Designing a minibinder against ribosomal protein mL53

The target is large ribosomal subunit protein mL53, from Pterygota.

Target sequence: MSIPYSGTLRRSGGVVSAIGKQLRGVNLKAAKRITVKFDPFGDNVTHTRNFLHYISSPKIALTNPNCALKTEIVCDRSEPTVDVLLAPSVTEASKINKVTLKTGNLTCLEILQQINKHISSLAPVEQPAATIQTKTEKKKIKKK

Starting binder: SEMERLFRRVRRALRRGDPDFERYFNEYLEYARRYGRENFSERDFRMLQMAIDLEIEWFRRRR

Backbone model:
Amino acid sequence: MSIPYSGTLRRSGGVVSAIGKQLRGVNLKAAKRITVKFDPFGDNVTHTRNFLHYISSPKIALTNPNCALKTEIVCDRSEPTVDVLLAPSVTEASKINKVTLKTGNLTCLEILQQINKHISSLAPVEQPAATIQTKTEKKKIKKK
Amino acid sequence: SEMERLFRRVRRALRRGDPDFERYFNEYLEYARRYGRENFSERDFRMLQMAIDLEIEWFRRRR
Repeated sequence: MSIPYSGTLRRSGGVVSAIGKQLRGVNLKAAKRITVKFDPFGDNVTHTRNFLHYISSPKIALTNPNCALKTEIVCDRSEPTVDVLLAPSVTEASKINKVTLKTGNLTCLEILQQINKHISSLAPVEQPAATIQTKTEKKKIKKK
Repeated sequence: SEMERLFRRVRRALRRGDPDFERYFNEYLEYARRYGRENFSERDFRMLQMAIDLEIEWFRRRR
């Protein structure tokens, strides 16, 4: 019984499922560094801390082992932020080198949605068209 | 100091997989809040940073 309550609250179960869905879509290949900065005594940091806990998971880390995750604690009551420094290849293509999320008024789900919208979507993955181009038929030797 | 004692309890709870970890962590954080950030030494801030890292590891183990 002590286990069922931790992730099975029915009224909030939809949010946990939605978070899980977003987590499955997270891909950090476009990110070089993620810095989560917050005042642990601030009013609006719970969701930022929950986000930090989720993106620290080994499964998320495997999407880009070279992405540095950094936590900065401050004591100035400044609004929490999540800063994502984009990988050089992404910056070159997009002219954007950093994405900053002001997370004080965002839920953990919303933070994950922003990560997927702005970071996971920029992951440098193989394009179907490029794959078709380079395919030059894996049996190219046979045609000759 | 009492803050250090509470921190060590959090750290011990992580190492042992103590189901009360979250309660101990919250008690440490509440004590640190009442103590006042203006009274923190550099060592107190490092200890707070370590405590946050312990909470991160706690959640990693549950996932």

All structures and outcomes here are computed predictions, plausible but untested by experiment.

1. Q: The starting binder is the first parent, and it has no reliable placement on the target. What comes of F40Y+I52P, in its loop and third helix respectively?

A: The pair is predicted to diminish binding, and the placement remains uncertain. Proline lacks the backbone hydrogen that a helix needs and may distort helix 3, though the two replacements cannot be judged separately.

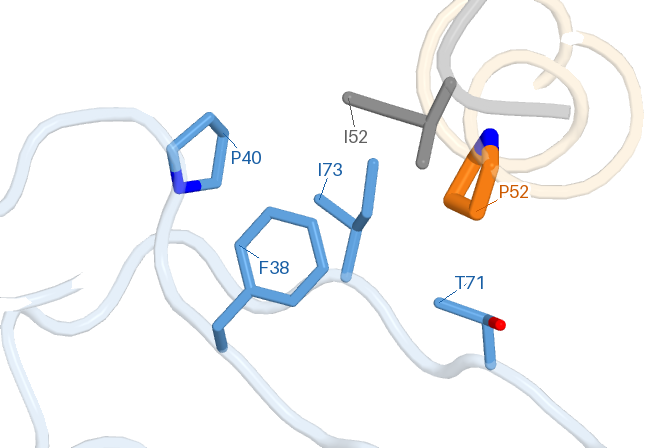
I52P near target Phe38, Pro40, Thr71 and Ile73, with the old side chain gray, the new one orange and target residues blue. These views use one predicted model apiece and draw its polar contacts as dashes; the description keeps to bonds found in a majority of the models.

2. Q: What if E55Q removes a negative charge from helix 3 of the same parent?

A: Predicted binding is weaker. Glutamine is close to glutamate in size, so the charge may matter, but there are no dependable contacts to explain the result.

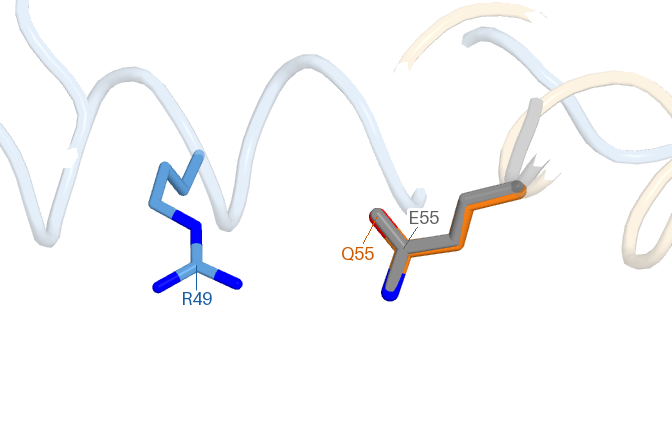
E55Q beside target Arg49, with the old binder laid onto the new pose.

3. Q: E55L+R63M trades two charged binder residues, one in helix 3 and one at the chain's end, for hydrophobic ones. How does it fare?

A: The combination is computed to be unfavorable. It still has no settled position on the target, which suggests that added hydrophobic surface is not enough in itself.

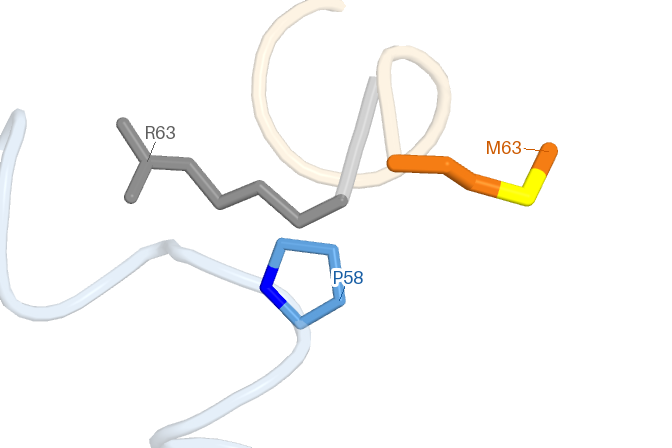
R63M near target Pro58, with the old binder superimposed on the new pose.

4. Q: F25E+L48T goes the other way, making hydrophobic positions in helices 2 and 3 polar. What follows?

A: This is predicted to be damaging, and the starting binder remains the parent. Either replacement could cost nonpolar packing, but without a trustworthy complex the cause stays open.

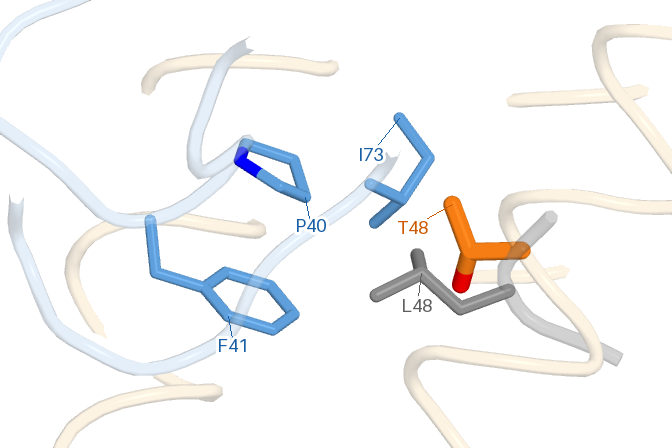
L48T with target Pro40, Phe41 and Ile73.

5. Q: I52F+R63Q puts an aromatic ring in helix 3 and a neutral residue at the chain's end. Neither old residue has contacts that can be assigned. What is the effect?

A: The pair is predicted to boost binding greatly and becomes the parent. The binder now has a well-defined placement, with its Phe52 against target Phe38, Pro40, Arg49 and Ile73, while its Gln63 makes no lasting contact. A broad ring plausibly suits this largely nonpolar patch, although this round does not isolate it.

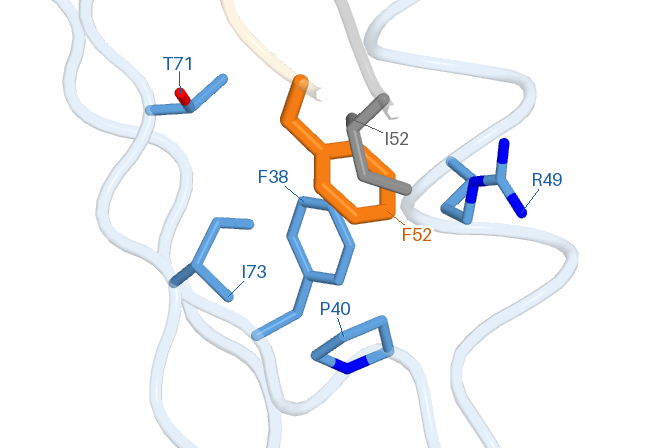
I52F among target Phe38, Pro40, Arg49, Thr71 and Ile73.

6. Q: Binder Phe59, late in helix 3, rests against target His53. What does F59M do?

A: It is predicted to be tolerated, with about the same binding, and the parent stays. Met59 also lies against target His53, and binder Gln63 picks up a contact with target Pro58. An aromatic ring appears dispensable at position 59.

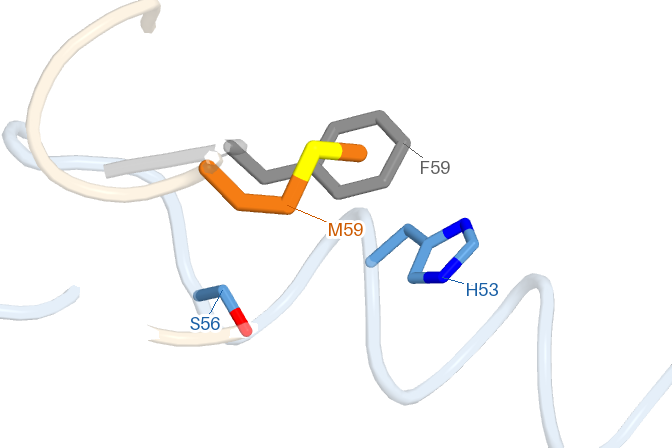
F59M near target His53 and Ser56.

7. Q: Binder Arg37, in the loop before helix 3, forms a salt bridge with target Asp39 and a hydrogen bond to the backbone of target Cys75. It also touches target Phe41, Cys75 and the like-charged Arg77. How does R37Y compare?

A: Predicted binding is essentially unchanged, so the replacement is not kept. Tyr37 hydrogen-bonds to target Asp39 and still meets Phe41 and Cys75. Binder Ala32 and Phe40 lose contact with target Phe41, as binder Phe45 does with target Ile73. Relief of charge repulsion may offset these losses.

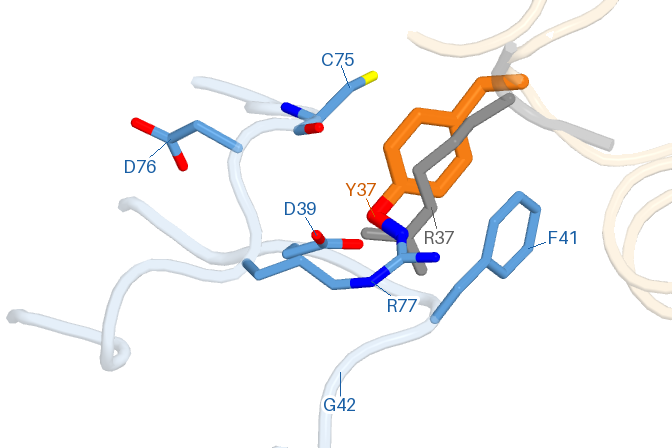
R37Y near target Asp39, Phe41, Cys75 and Arg77.

8. Q: In helix 3, binder Leu48 lies against target Phe41 and Ile73. Binder Glu55 forms a salt bridge with target Arg49, and both touches and hydrogen-bonds to target His53. What happens with L48D+E55Q?

A: Predicted binding is far weaker, and the binder can no longer be placed reliably. Aspartate would bring a charge to a nonpolar surface, while glutamine cannot form the salt bridge. Either or both may be responsible.

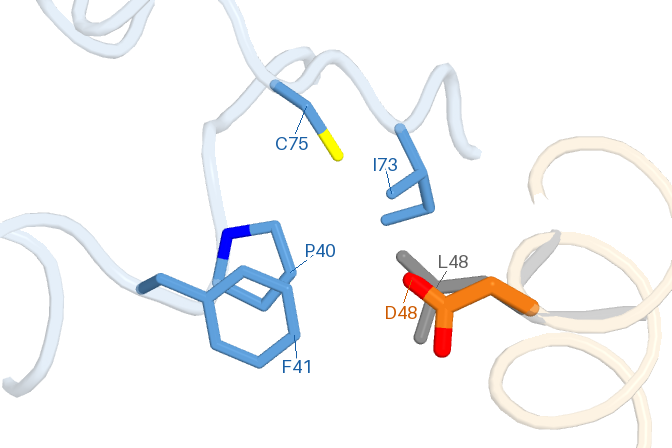
L48D laid onto the parent's pose, near target Pro40, Phe41, Ile73 and Cys75.

9. Q: Binder Phe45, early in helix 3, covers target Ile73, Val74 and Cys75, while binder Glu55 engages target Arg49 and His53. What if F45Y+E55Y makes both tyrosine?

A: The pair is computed to be highly unfavorable, and no dependable complex emerges. Loss of the salt bridge is a plausible cause, in keeping with the earlier Glu55 replacements, but the new hydroxyl at position 45 could also contribute.

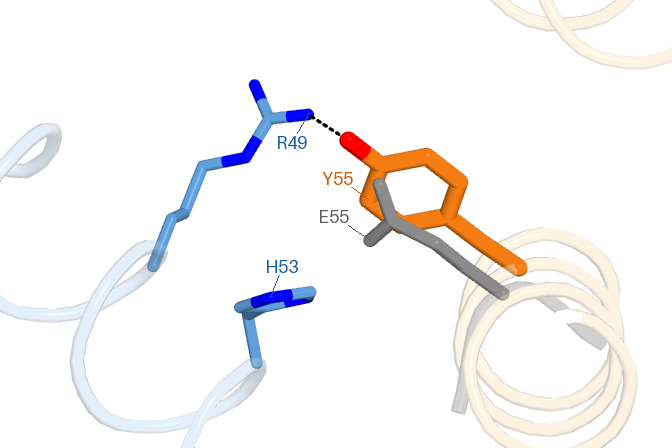
E55Y with target Arg49 and His53.

10. Q: F45W enlarges the binder ring that covers target Ile73, Val74 and Cys75. How does the design respond?

A: Tryptophan is predicted to diminish binding. Of those three target residues, Trp45 retains only Cys75. The bulkier ring probably cannot lie along this stretch as phenylalanine does.

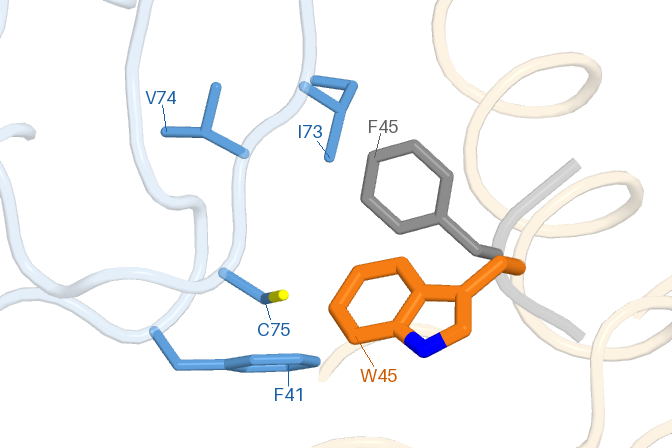
F45W near target Phe41, Ile73, Val74 and Cys75.

11. Q: What about L48M, which exchanges one hydrophobic side chain for another where the binder meets target Phe41 and Ile73?

A: It is predicted to be severely damaging, and the binder's placement becomes uncertain. Hydrophobicity alone seems insufficient here. Branched leucine may fit in a way that the longer, more flexible methionine cannot.

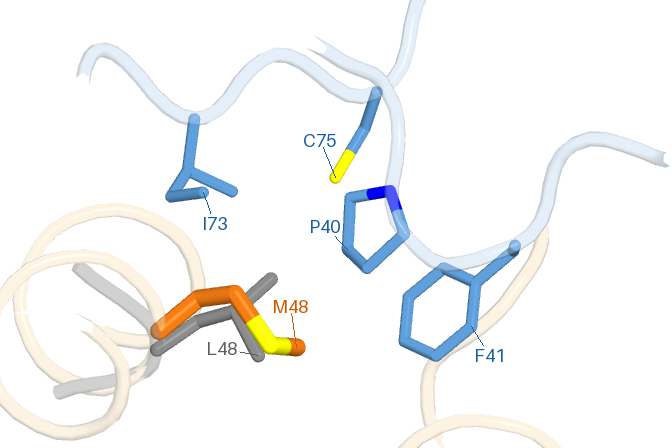
L48M superimposed on the parent's pose, with target Pro40, Phe41, Ile73 and Cys75.

12. Q: Binder Arg37 still pairs with target Asp39 and sits close to target Arg77. What does R37P do in this loop?

A: Proline is predicted to be advantageous, and this variant becomes the parent. Pro37 keeps the packing against target Phe41 and Cys75 but gives up arginine's polar bonds. Binder Gln63 now reaches target Ser57, while binder Phe45 leaves target Ile73 and Val74, and binder Gln49 loses a hydrogen bond to target Thr71. Tyrosine also removes the charge repulsion, with no net benefit, so proline's advantage may come from stiffening the loop.

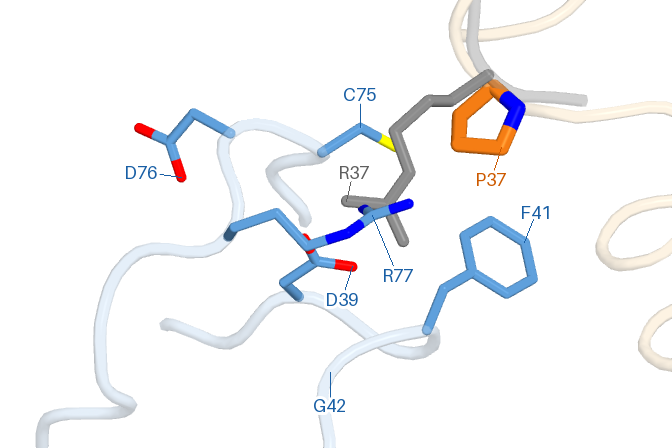
R37P near target Asp39, Phe41, Cys75 and Arg77.

13. Q: Binder Ala32, in helix 2, contacts target Phe41, and binder Asp53, in helix 3, only grazes target Thr71. What is the outcome of A32Y+D53G?

A: Predicted binding is much weaker, with no clear placement on the target. Tyrosine may crowd target Phe41, and glycine may loosen helix 3. This round cannot separate the two effects.

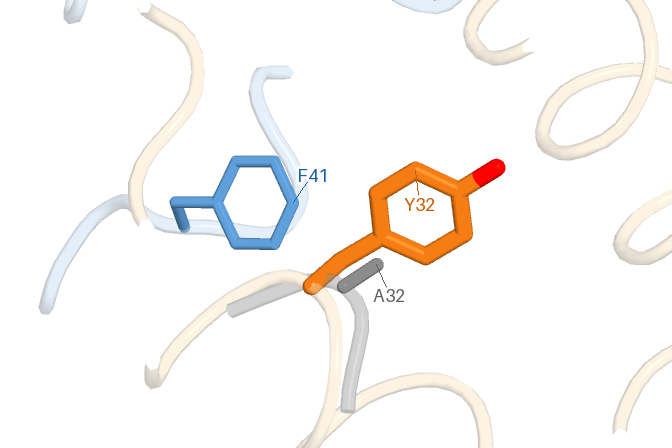
A32Y beside target Phe41.

14. Q: Binder Phe40, in the loop, also leans on target Phe41. What happens when F40A trims it to a methyl group?

A: The replacement is computed to be strongly unfavorable, and the complex loses its defined arrangement. The ring probably helps enclose target Phe41 and may also support the binder's loop.

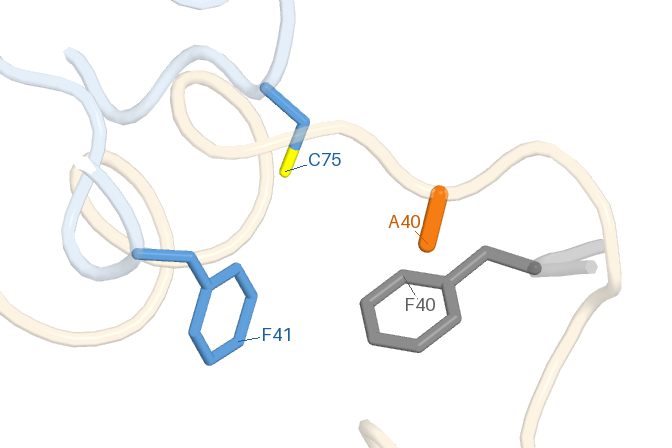
F40A laid onto the parent's pose, near target Phe41 and Cys75.

15. Q: Near the end of helix 3, binder Phe59 rests on target His53, and binder Arg60 just brushes target Ser56 and Pro58. How does F59H+R60A fare?

A: Predicted binding is stronger, and both replacements pass into the parent. His59 and Ala60 touch the same target residues as before, while binder Ala32 eases away from target Phe41. The contacts do not explain the gain. Alanine's preference for helices may help, but neither replacement is tested alone.

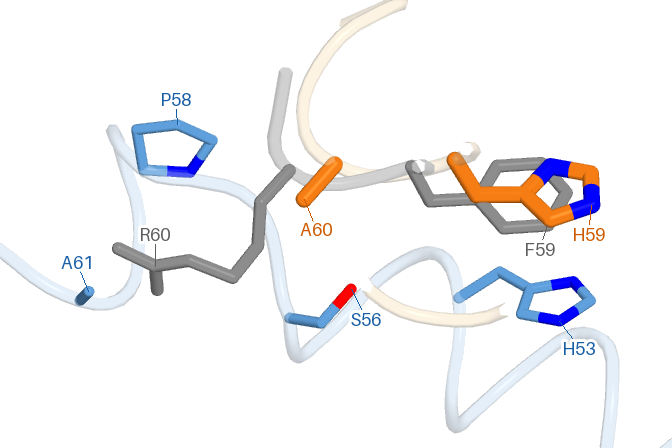
F59H+R60A near target His53, Ser56, Pro58 and Ala61.

16. Q: Binder Ala32 now only skims target Phe41, while binder Phe52 sits against target Phe38, Pro40, Arg49 and Ile73. What comes of A32F+F52M?

A: The pair is predicted to diminish binding sharply, leaving no reliable placement. A ring at position 32 may be too bulky, as suspected in round 13, and methionine may cover the target less well than Phe52 does.

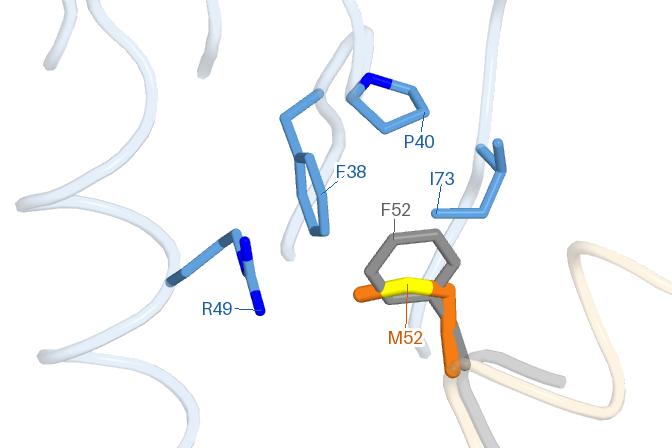
F52M among target Phe38, Pro40, Arg49 and Ile73.

17. Q: F52V on its own offers the same target patch a small, branched side chain. What is the result?

A: Valine is computed to be very unfavorable. It keeps target Phe38 and Ile73 but no longer reaches Pro40 or Arg49. New contacts from binder Ala32 to target Phe41 and from binder Leu48 to target Pro40 do not make up the difference. The patch seems to need the breadth of a ring, which the starting isoleucine also lacks.

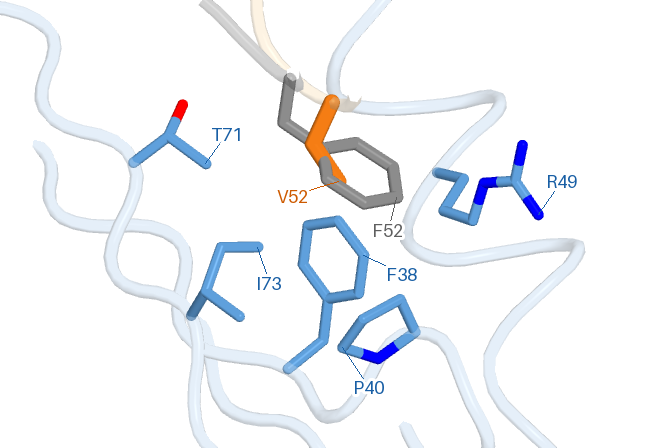
F52V with target Phe38, Pro40, Arg49, Thr71 and Ile73.

18. Q: F52Q+H59Y puts an amide at that patch and a tyrosine where the binder meets target His53. How does it compare with the parent?

A: It is predicted to be highly damaging. Gln52 touches target Phe38 and Ile73 and hydrogen-bonds to target Arg49, but binder Glu55 loses its salt bridge to that arginine. Tyr59 stays on target His53, and binder Ala32 and Leu48 gain the same contacts as in round 17. A hydrogen bond is probably a poor trade for the ring and the salt bridge, though Tyr59 may share the blame.

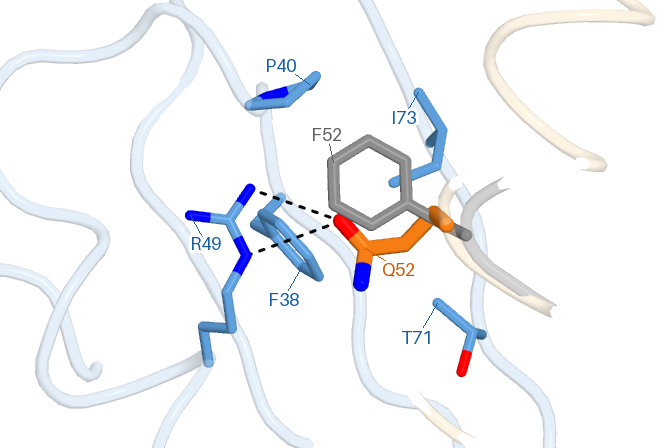
F52Q near target Phe38, Pro40, Arg49, Thr71 and Ile73.

The best design overall comes from round 15. It carries R37P+I52F+F59H+R60A+R63Q, has a confidently modelled interface, and is predicted to bind far more strongly than the start.

Final binder: SEMERLFRRVRRALRRGDPDFERYFNEYLEYARRYGPENFSERDFRMLQMAFDLEIEWHARRQ

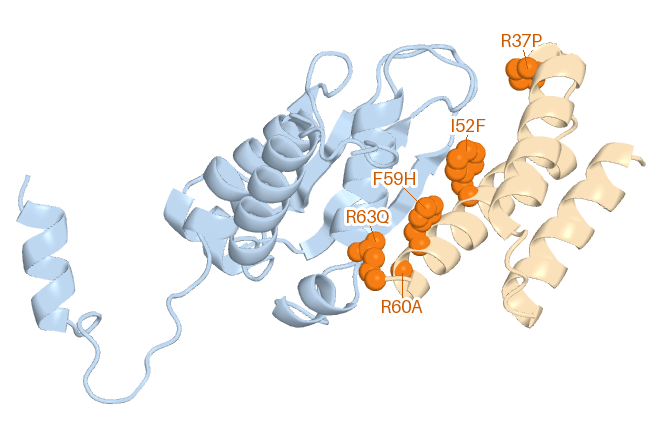
The whole final complex, with the target pale blue, the binder pale orange and side chains that differ from the start as orange spheres.

The predictions favor a binder with a closely fitted hydrophobic center. That means phenylalanine at position 52 against target Phe38, Pro40, Arg49 and Ile73, leucine at 48 against target Phe41 and Ile73, and phenylalanine at 45 against target Cys75. In the binder's loop, they favor Phe40 and Pro37, which join Leu29 and Arg33 of helix 2 around target Phe41.

Beside this center, they favor glutamate at binder position 55, facing target Arg49 and His53. Binder Gln49 hydrogen-bonds to the backbone of target Thr71 and Ile73, and binder Ile56 meets target Leu52 and Thr71, though neither position is varied. The binder's far end appears more permissive, with His59 and Ala60 favored as a pair and Gln63 reaching target Ser57 and the backbone of target His53.

The predictions argue against a smaller or polar residue at binder position 52, any tested substitute for Leu48, tryptophan at 45, and loss of the ring at 40 or the charge at 55. Less certainly, since they appear only in paired replacements, bulky rings at 32 and proline or glycine within helix 3 are also best avoided.